Engineer: This site on a cupin type-2 domain-containing protein from Pseudomonadota mixes aromatic rings and prolines with charged side chains and exposed backbone. An antibody Fv has to cover the nonpolar surface while compensating polar groups for the water they lose.

The target sequence is: MKLAAGGKIPPHTHPDERVTTVLSGTLFVGFGATFDETGMVSIPTGAVYVAPAQTPHYVWAKDGAVSYQEMGIGPTGTSFIPAKSPP

The starting Fv is: VH: EVQLVESGGGLVKPGGSLKLSCAASGFTITDHDMSWVRQTPEKRLEWVAMIIRKTGKKYYPDSVKGRFTISRDNAKNTLYLQMSSLRSEDTAMYYCARTTDFGTFDYWGQGTLVTVSA VL: DIQMTQSPASQSASLGESVTITCLASQTIIKLVAWYQQKPGKSPQLLIYAANFLADGVPSRFSGSGSGTKFSFKISSLQAEDFVSYYCQQTLNIPLTFGGGTKLEIK

Analyst: All structures and binding outcomes here are computed, not measured. Numbering is sequential along each chain. Binder residues are marked heavy or light, and all others belong to the target.

Engineer: Does light Thr91Tyr reduce the starting design's affinity?

Analyst: Yes, predicted affinity falls sharply. The CDR-L3 threonine only grazes target Lys8. With tyrosine there is no reliable model of the complex, so crowding by the ring is only a guess.

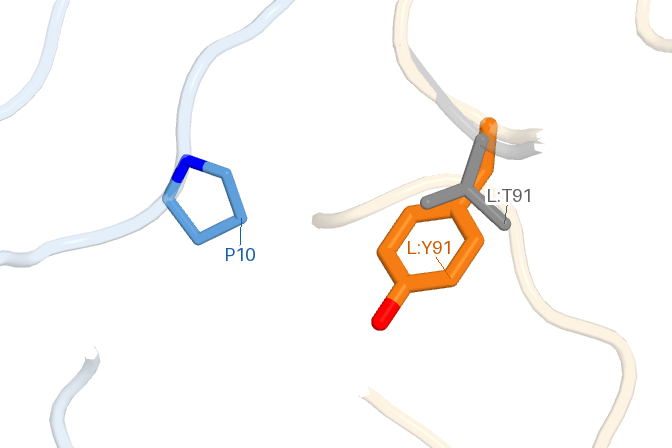
Light Thr91Tyr near target Pro10, with the old side chain gray, the new one orange and the target blue. Dashes in these pictures mark polar contacts in a single prediction; some don't hold up in repeat predictions, and the text doesn't count them.

Engineer: Say whether light Leu32Val raises binding.

Analyst: It doesn't; it greatly lowers predicted binding. Both side chains rest against target Pro10 and Phe80, so the contacts alone don't explain the drop. The shorter valine may fill that space less snugly.

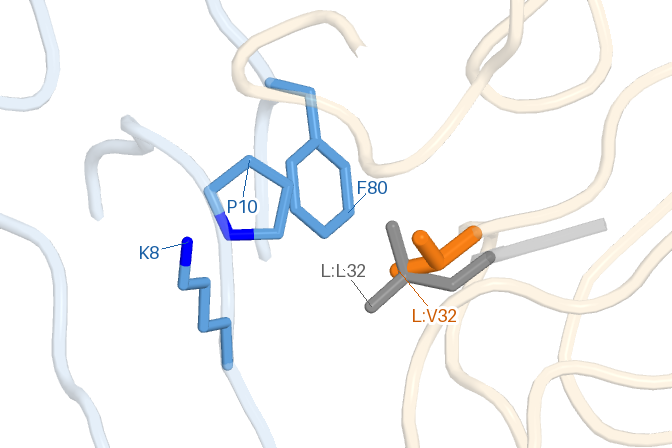
Light Leu32Val with target Lys8, Pro10 and Phe80.

Engineer: What happens to binding with light Tyr49Phe and light Asn93Tyr?

Analyst: It likely goes far down. Lacking the hydroxyl, light Phe49 loses the hydrogen bond to target Ala83's backbone and lies against Pro82. Light Tyr93 bonds to the backbone of target Lys2 in place of Ala4, and light Asp56 loses its bond to Ser85. Either substitution could be responsible.

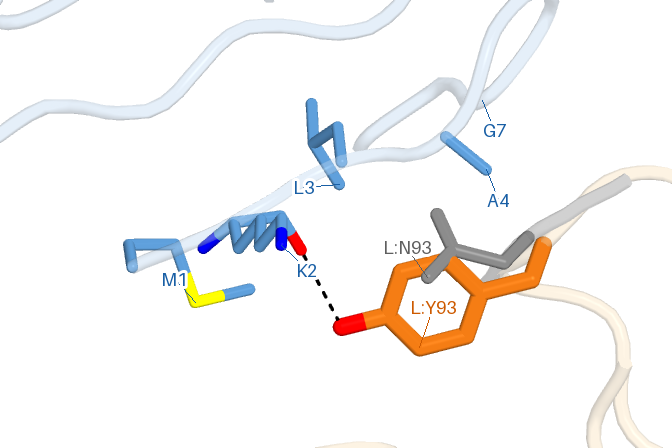
Light Asn93Tyr with target Lys2, Leu3 and Ala4.

Engineer: Does combining heavy Arg53Met, heavy Arg98Tyr and heavy Asp101Tyr gain or lose affinity against the running best?

Analyst: It loses predicted affinity. Heavy Met53 gives up a hydrogen bond to target Phe35's backbone, and heavy Tyr98 makes no lasting contact. Heavy Tyr101 leaves Phe35 for Pro10 and Ala83, while heavy Phe102 loses both of those and Phe80. The new ring may be displacing its neighbor.

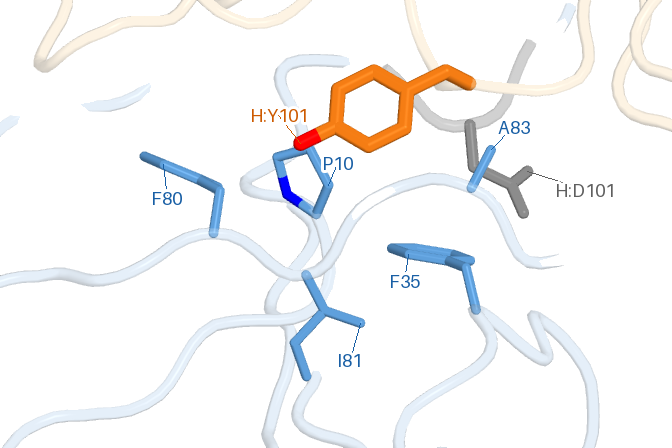
Heavy Asp101Tyr with target Pro10, Phe35, Phe80 and Ala83.

Engineer: Does heavy Phe102Leu with light Leu32Tyr weaken or strengthen the association?

Analyst: It is predicted to weaken it severely. Both original residues press on target Pro10 and Phe80, and the variant cannot be placed with confidence. The ring and the aliphatic side chain apparently cannot simply trade places.

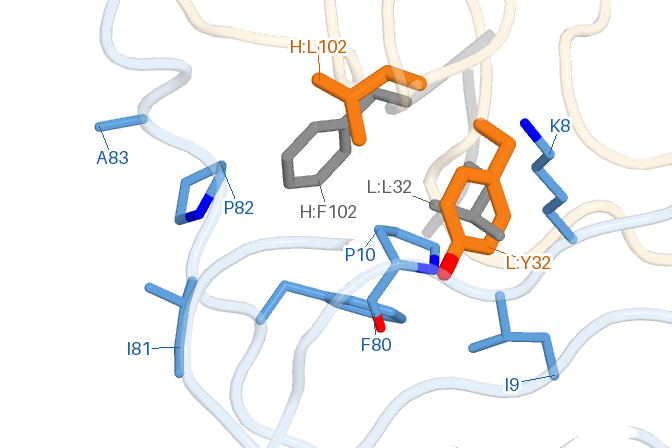
Heavy Phe102Leu and light Leu32Tyr with target Pro10, Phe80 and Ala83.

Engineer: Would heavy Asp31Asn with heavy Thr55Ser help or hurt?

Analyst: Help, by prediction, and this becomes the running best. Heavy Ser55 keeps threonine's hydrogen bonds to target Glu37 but sheds its packing there, and heavy Arg53 loses its bond to Phe35. Heavy position 31 has no stable contact either way. These contacts don't explain the gain, though removing a negative charge could suit a site with acidic loops.

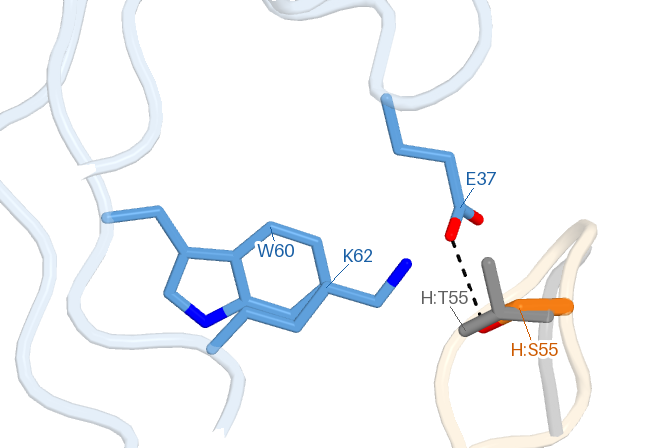
Heavy Thr55Ser with target Glu37, Trp60 and Lys62.

Engineer: Do heavy Arg53Asn, light Leu32Lys and light Phe53Tyr together reduce affinity?

Analyst: Yes, computed affinity drops steeply. Heavy position 53 stays marginal. Light Lys32 and light Tyr53 add hydrogen bonds to the backbone of target Lys8 and Phe80 respectively, but light positions 31 and 53 stop packing against Phe80, and light Ile30 leaves Ile9. Lost packing and a charge in a nonpolar patch may outweigh the new bonds.

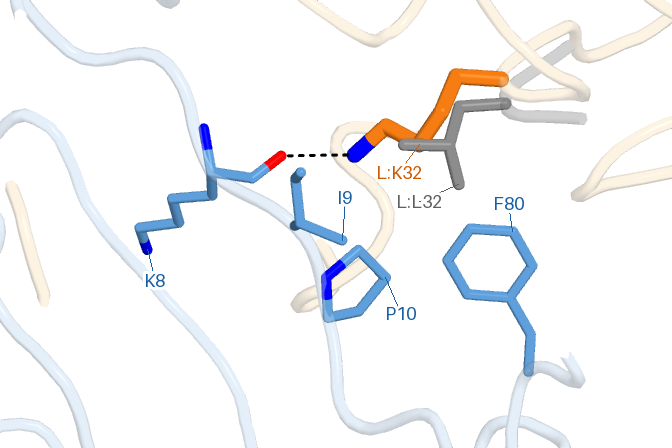
Light Leu32Lys with target Lys8, Pro10 and Phe80.

Engineer: Say whether heavy Ile29Phe, heavy His32Tyr and light Ile94Leu raise binding.

Analyst: They do in the prediction, and all three carry forward. Heavy Tyr32 keeps histidine's packing against target Pro86 and adds a hydrogen bond to its backbone. Heavy position 29 stays off the target, while light Leu94 keeps Gly6 and loses Ala5. The new bond is a plausible cause, but the trial doesn't isolate it.

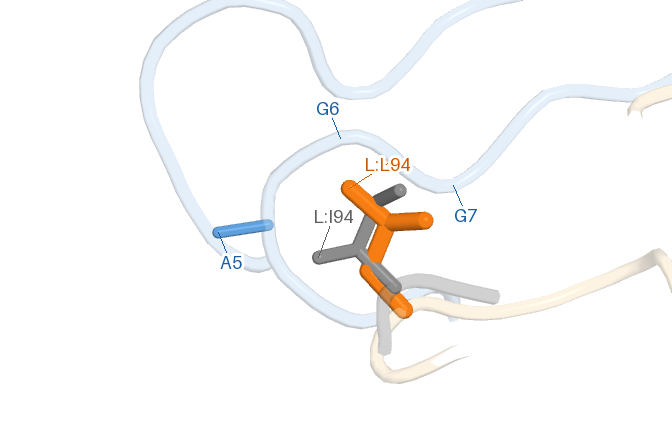
Light Ile94Leu with target Ala5, Gly6 and Gly7.

Engineer: What happens with heavy Tyr32Trp and heavy Asp101Asn?

Analyst: Binding likely goes down. Heavy Trp32 still covers target Pro86 but loses the backbone hydrogen bond, and heavy Asn31 loses one it now makes to Pro87. Heavy Asn101 touches Phe35 as aspartate does. A looser hold on the target's tail may be the cost.

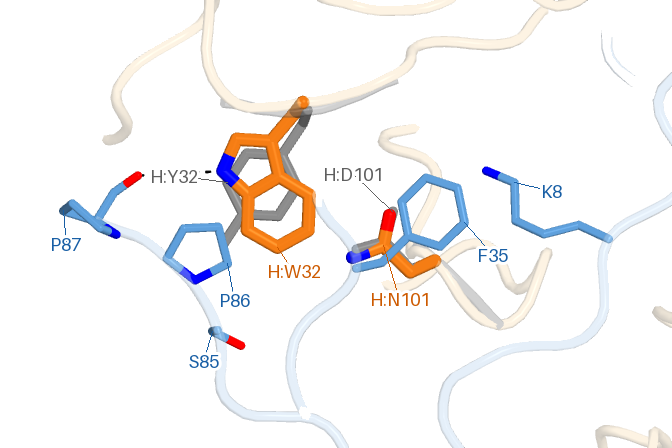
Heavy Tyr32Trp and heavy Asp101Asn with target Phe35, Pro86 and Pro87.

Engineer: Explain whether light Asn52Asp gains or loses affinity.

Analyst: Neither; predicted affinity is about conserved, and the running best stands. Neither residue engages the target steadily, which probably explains the tolerance, although light Asn93 slips off Leu3.

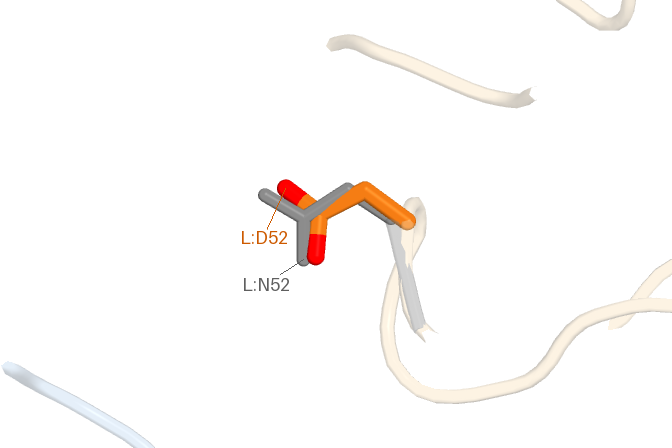
Light Asn52Asp, with no target residue close enough to draw.

Engineer: Does heavy Phe102Ile with light Ile30Val weaken or strengthen the association?

Analyst: It greatly weakens the modelled association. Heavy Ile102 keeps target Pro10 but loses Phe80 and Ala83. Light Val30 keeps Thr78 and Phe80 but loses Met1 and Ile9. Both remain hydrophobic, which suggests that reach and shape matter too.

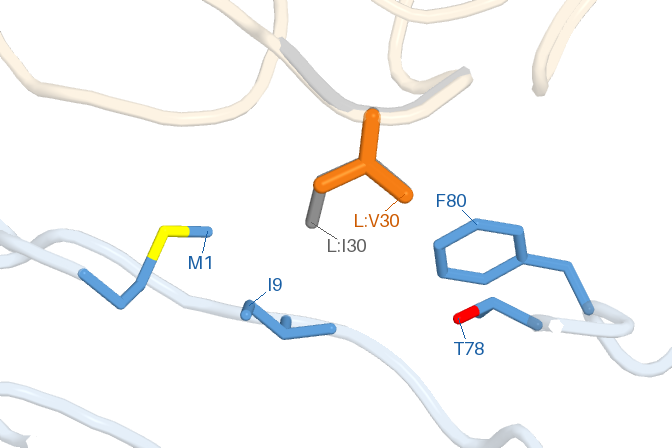
Light Ile30Val with target Met1, Ile9, Thr78 and Phe80.

Engineer: Would heavy Lys54Arg help or hurt?

Analyst: Neither, really; predicted binding is about level, so lysine stays. It forms a salt bridge with target Asp36, hydrogen-bonds through its backbone to Glu37, and lies against Glu37 and Thr38. Arginine merely brushes Glu37, so those contacts may contribute little, perhaps because water competes for them.

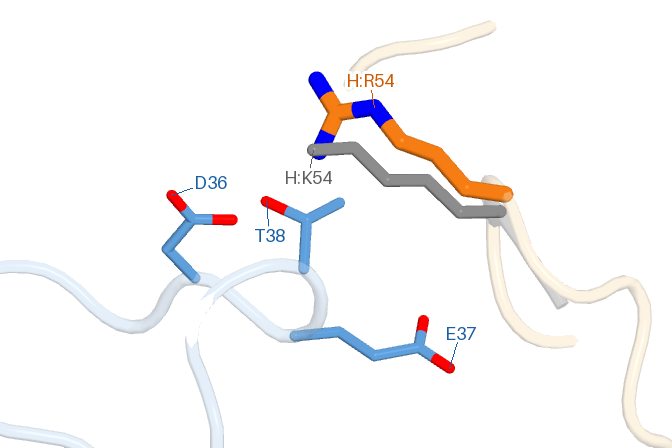
Heavy Lys54Arg with target Asp36, Glu37 and Thr38.

Engineer: Do heavy Phe27Tyr, light Tyr49Asp and light Phe53Leu reduce affinity?

Analyst: Yes, predicted affinity decreases a great deal. Light Asp49 loses both the packing and the hydrogen bond at target Ala83, and light Leu53 keeps Pro82 but not Phe80. Heavy position 27 skims Pro87 either way, so the missing light-chain rings are the likelier cause.

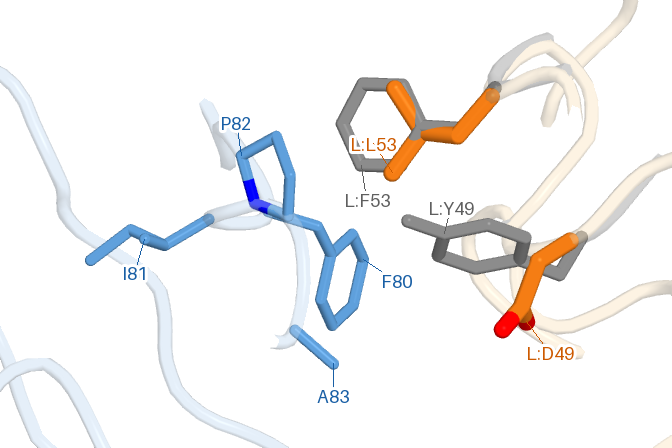
Light Phe53Leu and light Tyr49Asp with target Phe80, Pro82 and Ala83.

Engineer: Say whether heavy Arg98Tyr, light Leu92Arg and light Asn93Tyr raise binding.

Analyst: They don't; expected binding is far lower. In the running best, heavy Arg98 hardly meets the target. Light Leu92 nestles against Met1, Leu3 and Ile9 and pairs backbones with Lys8, while light Asn93 bonds to Ala4's backbone. Arginine may suit leucine's nonpolar surroundings poorly, but the variant has no trustworthy geometry to confirm that.

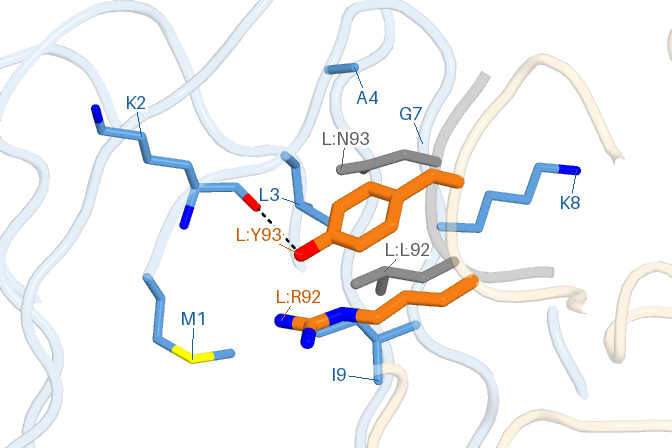
Light Leu92Arg and light Asn93Tyr with target Met1, Leu3, Ala4 and Ile9.

Engineer: What happens with heavy Phe27Arg and heavy Tyr32Val?

Analyst: Binding likely goes down. Heavy Val32 loses tyrosine's packing and hydrogen bond at target Pro86, heavy Arg27 loses a faint touch on Pro87, and heavy Asn31 no longer bonds to Pro87. Heavy Arg98 settles against Pro86, apparently without making up the difference.

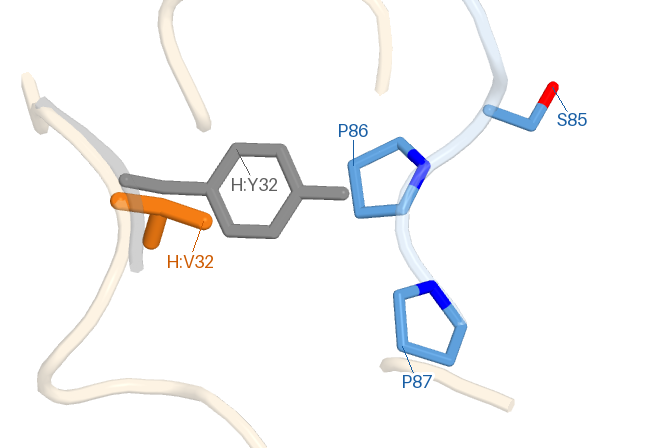
Heavy Tyr32Val with target Ser85, Pro86 and Pro87.

Engineer: Does the variant with heavy Asp101Val, light Lys31Ser and light Leu94Arg gain or lose affinity?

Analyst: It loses much of its predicted affinity. Heavy Val101 keeps target Phe35, but light Ser31 scarcely reaches Phe80, where lysine packs. Light Arg94 adds contact with Ala5 and a bond to Gly6's backbone, yet brings positive charge near Lys8. Repulsion and lost packing could both contribute.

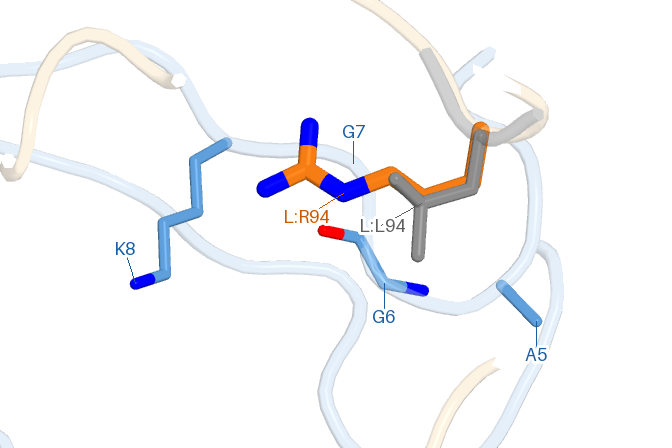
Light Leu94Arg with target Ala5, Gly6 and Lys8.

Engineer: Does heavy Gly103Tyr weaken or strengthen the association?

Analyst: It strengthens the predicted association and joins the running best. Glycine makes no lasting contact, whereas tyrosine lies against target Lys8 and hydrogen-bonds to Trp60 and the backbone of Gly6. Lys8 loses its salt bridge to heavy Asp33 but gains a bond to heavy Asp101's backbone. This lone substitution earns the credit, probably by filling empty space and satisfying polar groups there.

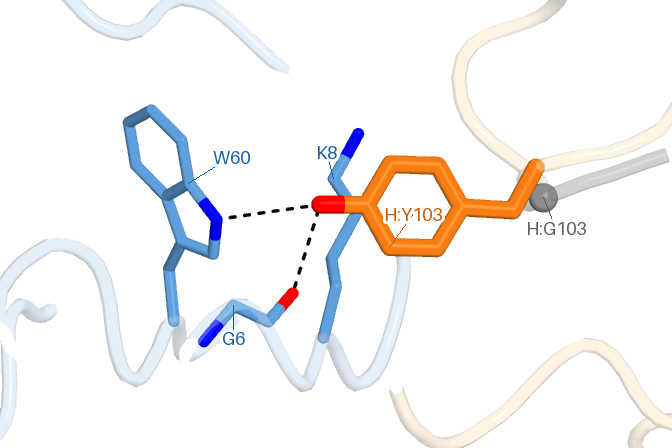
Heavy Gly103Tyr with target Gly6, Lys8 and Trp60.

Engineer: Would heavy Tyr103Glu with light Tyr49Arg help or hurt?

Analyst: Hurt, and badly, by prediction. Heavy Glu103 still touches target Lys8 but loses the bonds to Gly6 and Trp60. Light Arg49 loses the bond to Ala83 and only skims it, and heavy Lys54 lets go of Asp36 and Glu37. Heavy Asp33 regains its salt bridge, which apparently cannot offset these losses.

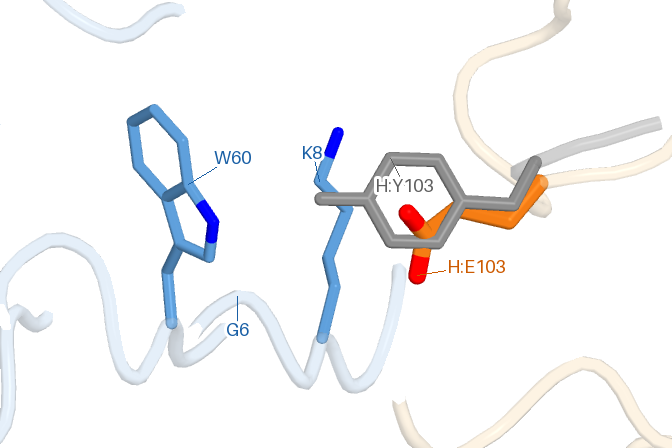
Heavy Tyr103Glu with target Gly6, Lys8 and Trp60.

Engineer: Which design is best overall?

Analyst: The one carrying heavy Ile29Phe, Asp31Asn, His32Tyr, Thr55Ser and Gly103Tyr, plus light Ile94Leu. It is predicted to bind far better than the start, with a confidently modelled interface.

Its sequence is: VH: EVQLVESGGGLVKPGGSLKLSCAASGFTFTNYDMSWVRQTPEKRLEWVAMIIRKSGKKYYPDSVKGRFTISRDNAKNTLYLQMSSLRSEDTAMYYCARTTDFYTFDYWGQGTLVTVSA VL: DIQMTQSPASQSASLGESVTITCLASQTIIKLVAWYQQKPGKSPQLLIYAANFLADGVPSRFSGSGSGTKFSFKISSLQAEDFVSYYCQQTLNLPLTFGGGTKLEIK

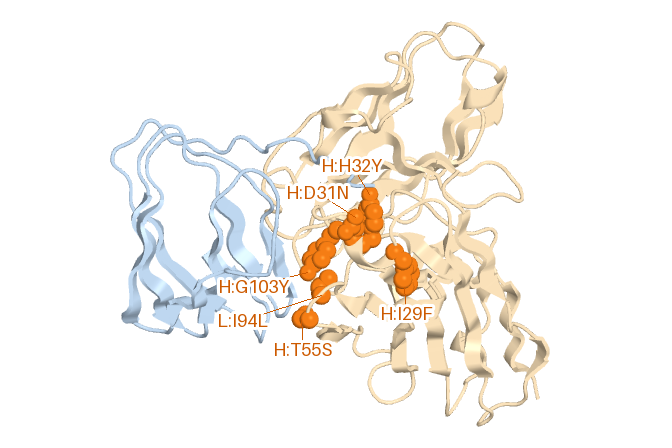
The final complex, with the target pale blue, the binder pale orange and side chains that differ from the start as orange spheres.

Engineer: What does this target want from a binder?

Analyst: The predictions favor well-fitted nonpolar side chains around target Pro10 and Phe80. Light Leu32 has the most direct support, since valine alone is costly. Combined substitutions also point to heavy Phe102, light Ile30, light Phe53 and the long chain of light Lys31 there, and to light Leu92 against Met1, Leu3 and Ile9.

Around that core, they favor residues that both pack and hydrogen-bond to target backbone. Heavy Tyr103, among Gly6, Lys8 and Trp60, is the clearest case. Heavy Tyr32 at Pro86, light Tyr49 at Ala83, heavy Asn31 at the tail and light Asn93 at Ala4 fit the pattern, though none is changed alone. A small hydroxyl at heavy 55 serves Glu37, while heavy 54 tolerates arginine and light 52 aspartate.

They disfavor trimming the core side chains, putting tyrosine at light 91, and combinations that bring charge into nonpolar patches or positive charge beside target Lys8. An added hydrogen bond looks most useful when the packing around it survives.